# Mutational analysis of a minibinder against a GrpB family protein

The target is a GrpB family protein from Candidatus Daviesbacteria.

Target sequence: MTAKHTKSKYVFRPYDPIHPERFFKEKDRLKKFVGAGVLIEHIGSTSIPGMGGKGIIDIAVAANSKNDLSNVSSKLIAAGYYFDPDDGTDERWFHGRKVSDEERYHIHLTFKGSKDWIEITSFRDYLITHPEDFERYAEIKMKAAKLSNQDAKTYMKIKEPVILEIIGKATKK

Starting binder sequence: MTEEEKEALRKLFGIVASIFATLVKEFYALIKEVKRRYPPGDKRGERRIERIKKKYQPLIDDAVAAMQAIAQLL

Structure prediction before any mutation:
Amino acid sequence: MTAKHTKSKYVFRPYDPIHPERFFKEKDRLKKFVGAGVLIEHIGSTSIPGMGGKGIIDIAVAANSKNDLSNVSSKLIAAGYYFDPDDGTDERWFHGRKVSDEERYHIHLTFKGSKDWIEITSFRDYLITHPEDFERYAEIKMKAAKLSNQDAKTYMKIKEPVILEIIGKATKK
Amino acid sequence: MTEEEKEALRKLFGIVASIFATLVKEFYALIKEVKRRYPPGDKRGERRIERIKKKYQPLIDDAVAAMQAIAQLL
């Protein structure tokens, strides 16, 4: 295996200011489908200035309640999103949309006040203000990309302990 | 397309969305029960989850594809 092959498959992409622009455009588009009262937030590495990562735009969507998840999900599907139950739980439904290899969106559909909502948004806010943990997370993402051997399950497994530690710090008190 | 045809498509979308919601709720309820009954890594639980996925994934995929197709017509 060449170094170029490994790097080209799991390239750690530097932060790109196009990502917030794409998020806001996608948020405006989504509002036309899901309506008022649904929260839509930019999350994940593309929402943290300077972080870098795979370059996928992660979006958290909060329905009014757990019972509303299926209704909001059908509206996301109408907006062109696929649904993958394997990447979610009964409280966090996973959707995606691929415009191109360089423009991809993941939606994490949950509900207002859920544990998932609190953790996802707190993780982002915490890393913005904690440069040591910012660097730890950036470092583990690069390590996971290198060591995963193109296996998404292994990639997530390598990152998970650092993610859980940071979530614990972000949501304490 | 006539207004009557559009209304028929909206009603069809709602029917498929209801089927989709039922399928997904059943899928997650079954997965949750397996995880309650078997500890992580137990091969009996893993085989049960795989059977549930094989049954539900194609049905869910079909419902999603139908909703997307209807939405494109509207």

All structures and binding outcomes here are computed predictions, untested by experiment.

Mutant 1. In the starting binder, F13->S, A21->L and V24->W together are predicted to reduce binding. Before mutation, binder F13 rests against target S74 and A78, A21 grazes target S70, and V24 meets target F83 and W93. The mutant cannot be placed reliably, so lost aromatic packing and crowding are only possible causes. The starting binder remains the reference, the best design so far and the parent of the next mutant.

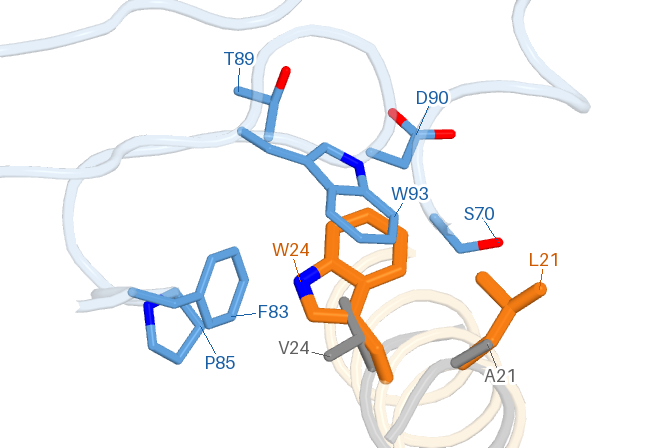
V24->W and A21->L overlaid on the earlier pose near target S70, F83 and W93, with old side chains gray, new ones orange and target residues blue. Throughout, dashed lines are the polar contacts of just the one model drawn; some don't hold up in repeat predictions, and the text doesn't count them.

Mutant 2. For A21->G, the computed result is tighter binding to the target. The binder moves to a different site: whereas A21 grazed target S70, G21 lies lightly against target P49 and G50, and binder F20 leaves target W93. Removing the methyl group may let the first helix approach this target loop more closely. This mutant becomes the reference.

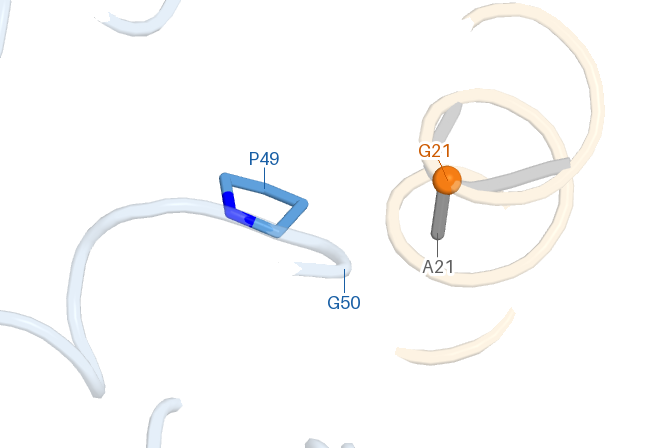
A21->G beside target P49 and G50, with the old binder overlaid on the new pose.

Mutant 3. The binder bearing K6->N and G14->Q is predicted to engage the target less tightly than the reference does. Binder K6 forms a salt bridge with target D28 in the reference, and G14 just reaches target P17. Asparagine removes the charge and glutamine adds bulk, but no dependable model of the complex shows which matters. Neither is kept.

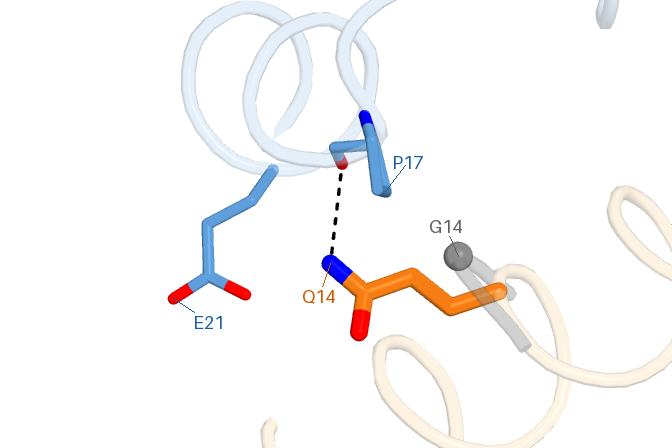
G14->Q with target P17 and E21.

Mutant 4. In this binder, K6->I, F27->Y and K35->E are expected to reduce binding greatly. The reference pairs K6 with target D28 and K35 with target E132, while F27 lies against target P131. The mutant's placement is uncertain, but it gives up both positive charges and could set an acid against an acid. The reference is unchanged.

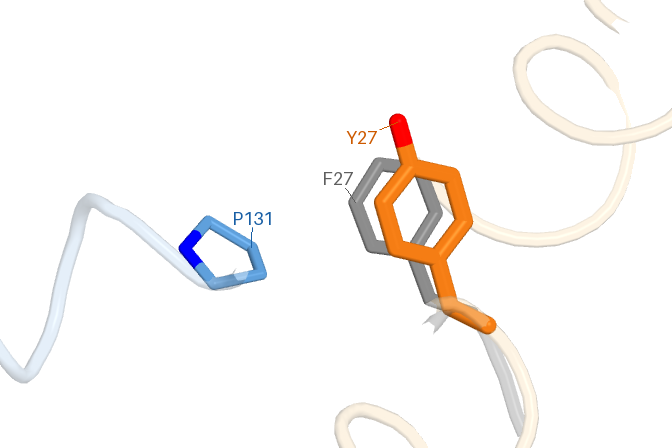
F27->Y with target P131.

Mutant 5. Computation for R10->N, A17->H and V24->N gives much weaker binding. In the reference, R10 lies along target E21, F24 and K25, A17 fits against target Y15 and P49, and binder V24 covers target P131 and F134. No reliable pose emerges. Histidine may be too large for the alanine's place, and the polar asparagines may pack poorly. All are discarded.

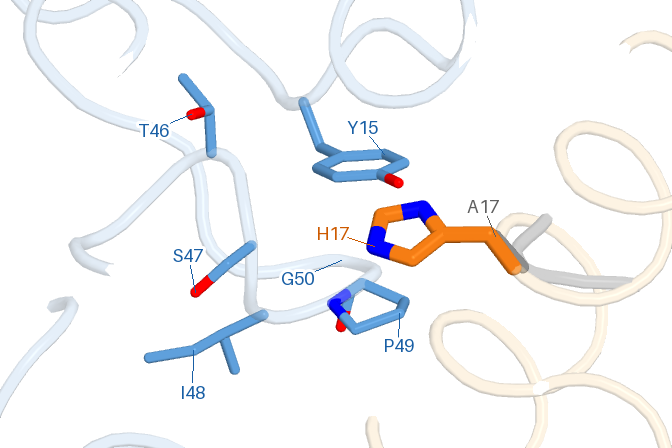
A17->H overlaid on the earlier pose, with target Y15 and T46 through G50.

Mutant 6. With G14->E, V24->Y and F27->I, the binder is modelled to hold the target less tightly than the reference does. Binder G14 had bordered target P17, while V24 and F27 shared target P131. Tyrosine may overfill the valine's space, but the mutant's pose is unresolved and no single mutation can be blamed. The reference stands.

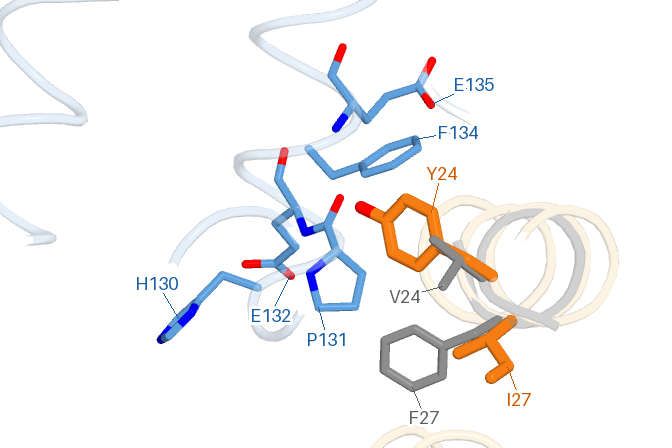
V24->Y and F27->I overlaid on the earlier pose near target P131, E132 and F134.

Mutant 7. On its own, K6->N is predicted to reduce binding. Although the new contacts cannot be assigned, a short, neutral asparagine cannot reproduce the lysine's salt bridge with target D28. That loss is the likely cause and may also contribute in mutants 3 and 4. The binder keeps K6.

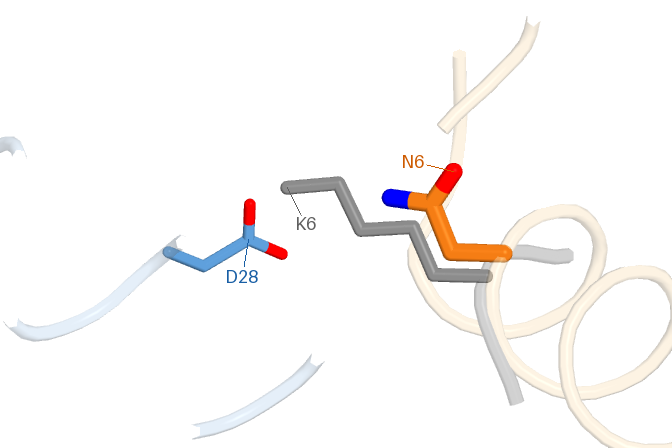
K6->N with target D28.

Mutant 8. For Y28->N with I31->L, the computed result is much tighter binding. Binder N28 preserves the tyrosine's packing against target E135 and adds a hydrogen bond to the backbone of target P131. L31 settles against target E132, which I31 only brushed. The pose shifts, bringing binder F20 onto target F134 and F27 onto target E132, though binder R10 nears the like-charged target K25. The small amide plausibly allows closer seating, but the credit belongs to the pair. Both mutations enter the reference.

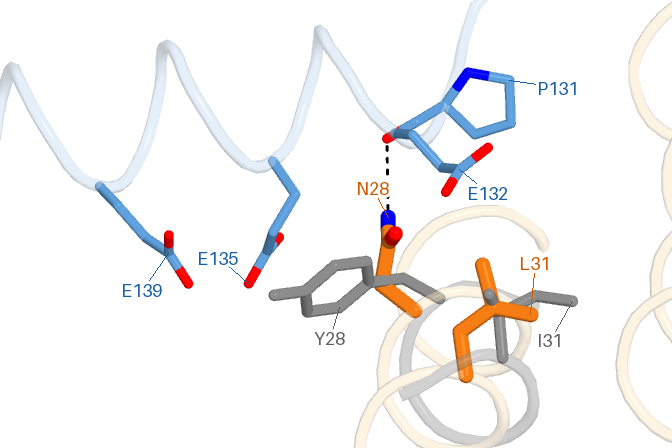
Y28->N and I31->L with target P131, E132, E135 and E139.

Mutant 9. The binder bearing N28->Y and Q68->E is expected to engage the target far less tightly than the reference does. Tyrosine trades the backbone hydrogen bond at target P131 for one to target E139. Binder E68 loses the glutamine's light contact with target D125 and I128, and the packing just gained by binder F20 and F27 disappears. Either mutation could be responsible, and neither is retained.

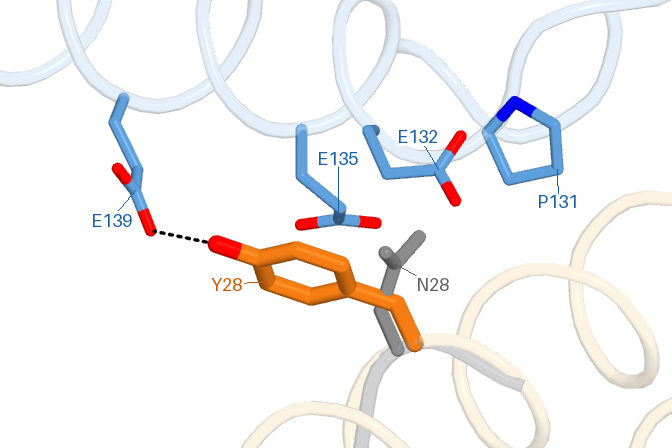
N28->Y with target P131, E132, E135 and E139.

Mutant 10. Alone, Q68->E is predicted to reduce binding sharply. Binder Q68 only skims target D125 and I128, and E68 makes no stable contact. Binder F20 and F27 again part from target F134 and E132, and Q57 loses a hydrogen bond to the backbone of target T129. Repulsion from target D125 may displace the binder, which would explain how a marginal position can matter so much. Q68 stays.

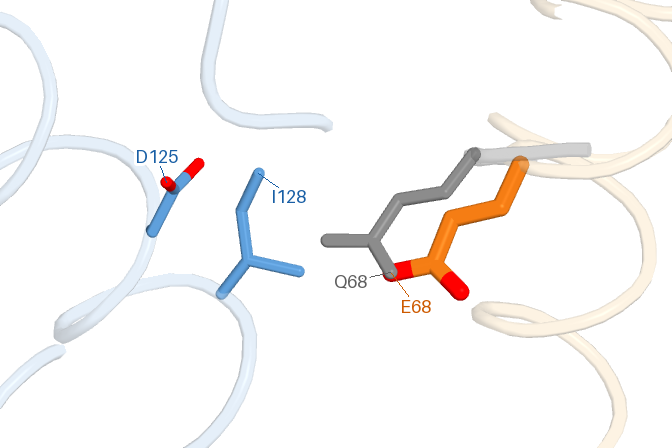
Q68->E with target D125 and I128.

Mutant 11. Computation for K6->F, F13->V and K32->R gives much weaker binding. In the reference, K6 pairs with target D28, F13 lies against target P20 and F24, and K32 forms salt bridges with target E135 and E139. The mutant has no trustworthy pose. Losing K6 is already unfavorable in mutant 7, and valine offers less surface than phenylalanine, but the effects cannot be separated. The set is dropped.

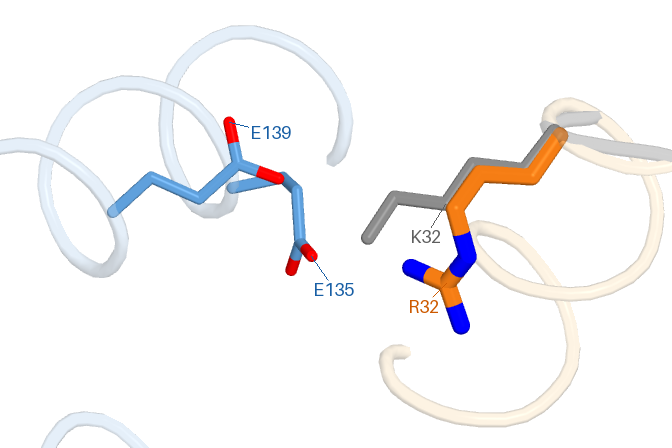
K32->R overlaid on the earlier pose, with target E135 and E139.

Mutant 12. Carrying F27->I, L31->F and K53->E, the binder is predicted to engage the target more tightly than the reference does. Binder I27 retains contact with target P131 but not E132, against which F31 now rests. Binder S18, K25 and N28 gain packing against target P17, G50 and P131, respectively. There are apparent costs: position 53 exchanges a salt bridge with target E132 for a like-charge approach, binder K32 loses its bridge to target E135, and F20 leaves target F134. Better overall fit may outweigh these losses. All three mutations are carried forward.

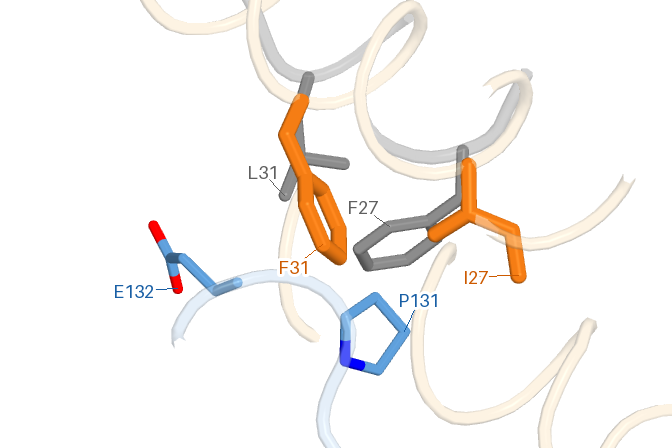
F27->I and L31->F with target P131 and E132.

Mutant 13. In this binder, I27->F and N28->Y are modelled to reduce binding greatly. F27 still meets target P131, but Y28, lying against target E132 and E135, lacks the asparagine's backbone hydrogen bond. Binder S18 and K25 lose target P17 and G50, suggesting that the larger rings alter how the helix sits. The reference is retained.

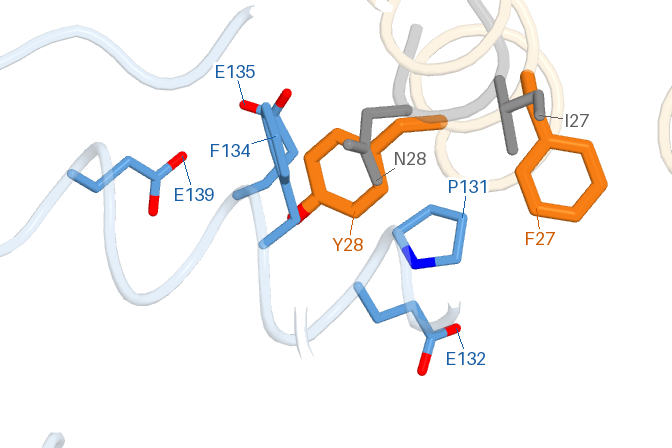
N28->Y and I27->F with target P131, E132, F134 and E135.

Mutant 14. For I27->F alone, the computed result is much weaker binding. Either side chain contacts target P131, yet with phenylalanine binder S18 and K25 again lose their packing. Renewed salt bridges from binder K32 to target E135 and E139 do not compensate. This isolates the value of isoleucine in the present background, probably a matter of compact shape, although it did not rescue mutant 6. I27 stays.

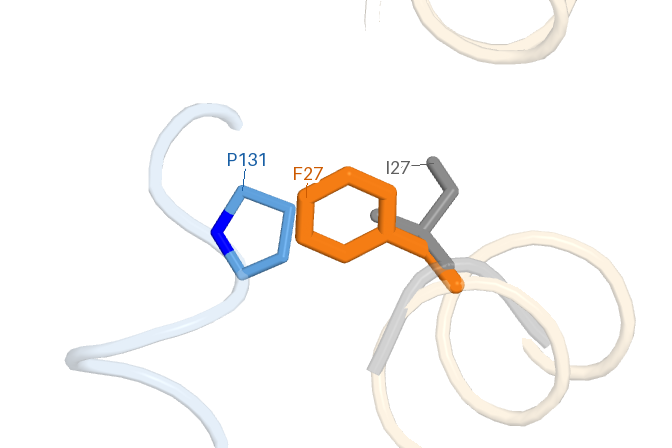
I27->F with target P131.

Mutant 15. The binder bearing I27->F, N28->Y and F31->K is expected to hold the target far less tightly than the reference does. It leaves target P131, E132 and E135 for the site used by the starting binder. There F27 meets target P85, Y28 hydrogen bonds to that proline's backbone and packs against residues including target W93, and K31 pairs with target D86. These plausible contacts apparently do not make up for those abandoned, and the mutant is set aside.

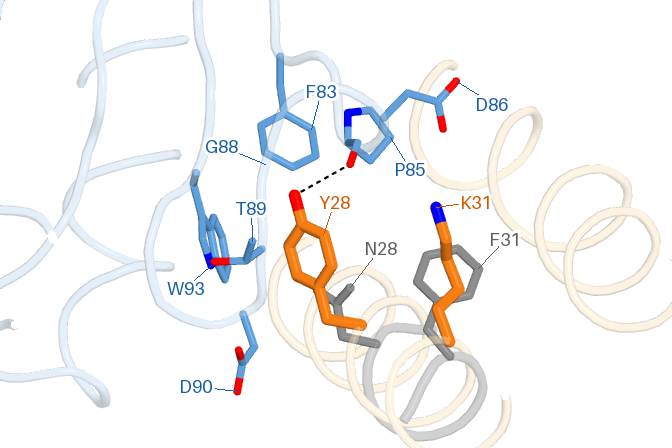
N28->Y and F31->K near target P85, D86 and W93, with the old binder overlaid on the new pose.

Mutant 16. Together, K11->H, V24->L and K35->R are predicted to reduce binding greatly. Binder H11 turns a glancing contact with target E21 into a hydrogen bond, and R35 preserves the salt bridge with target E132. Binder L24 keeps target F134 but loses target P131, which binder I60 also leaves, although F31 gains it. The longer leucine may disturb packing around this proline, but the contacts do not clearly explain so large a loss. None of the mutations is kept.

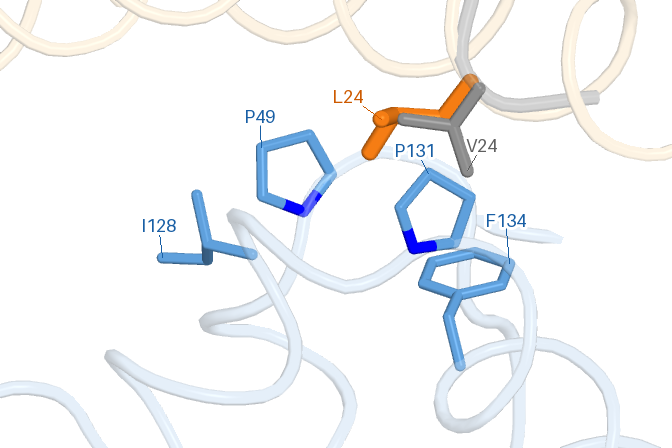
V24->L with target P49, I128, P131 and F134.

The best design overall is mutant 12, which is predicted to bind far more tightly than the starting binder and differs from it by A21->G, F27->I, Y28->N, I31->F and K53->E.

Final binder sequence: MTEEEKEALRKLFGIVASIFGTLVKEINALFKEVKRRYPPGDKRGERRIERIEKKYQPLIDDAVAAMQAIAQLL

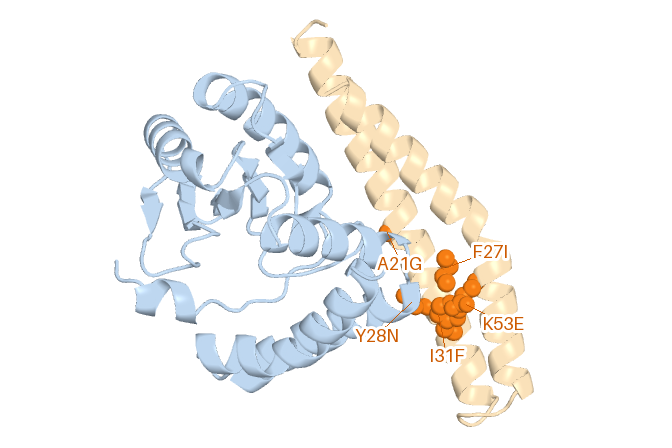
The whole final complex, with the target pale blue, the binder pale orange and the side chains that differ from the start as orange spheres.

The predictions favor a binder whose first helix runs from target F24 and D28, past the loop at P49 and G50, to the helix bearing P131. Single mutations support lysine at binder position 6 opposite target D28, glycine at 21 beside the loop, isoleucine over phenylalanine at 27 against target P131, and neutral glutamine over glutamate at 68 near target D125.

Combined mutations and modelled contacts suggest, less firmly, a small amide at binder position 28 to reach the backbone of target P131, with a large nonpolar residue at 31 and a positive charge at 35 beside target E132. They also favor keeping the binder's long R10, aromatic F13, small A17 and compact V24. Binder F20, I60, M67, A71 and L74 supply further nonpolar packing but are untested by mutation.

The predictions disfavor removing the charge at binder position 6, placing an acid at 68, and introducing aromatic rings together at 27 and 28. Added bulk at 14, 17, 21 or 24 also warrants caution, though it appears only alongside other mutations. Overall, they favor preserving the fit around target P131 and the loop over gaining a salt bridge or hydrogen bond at its expense.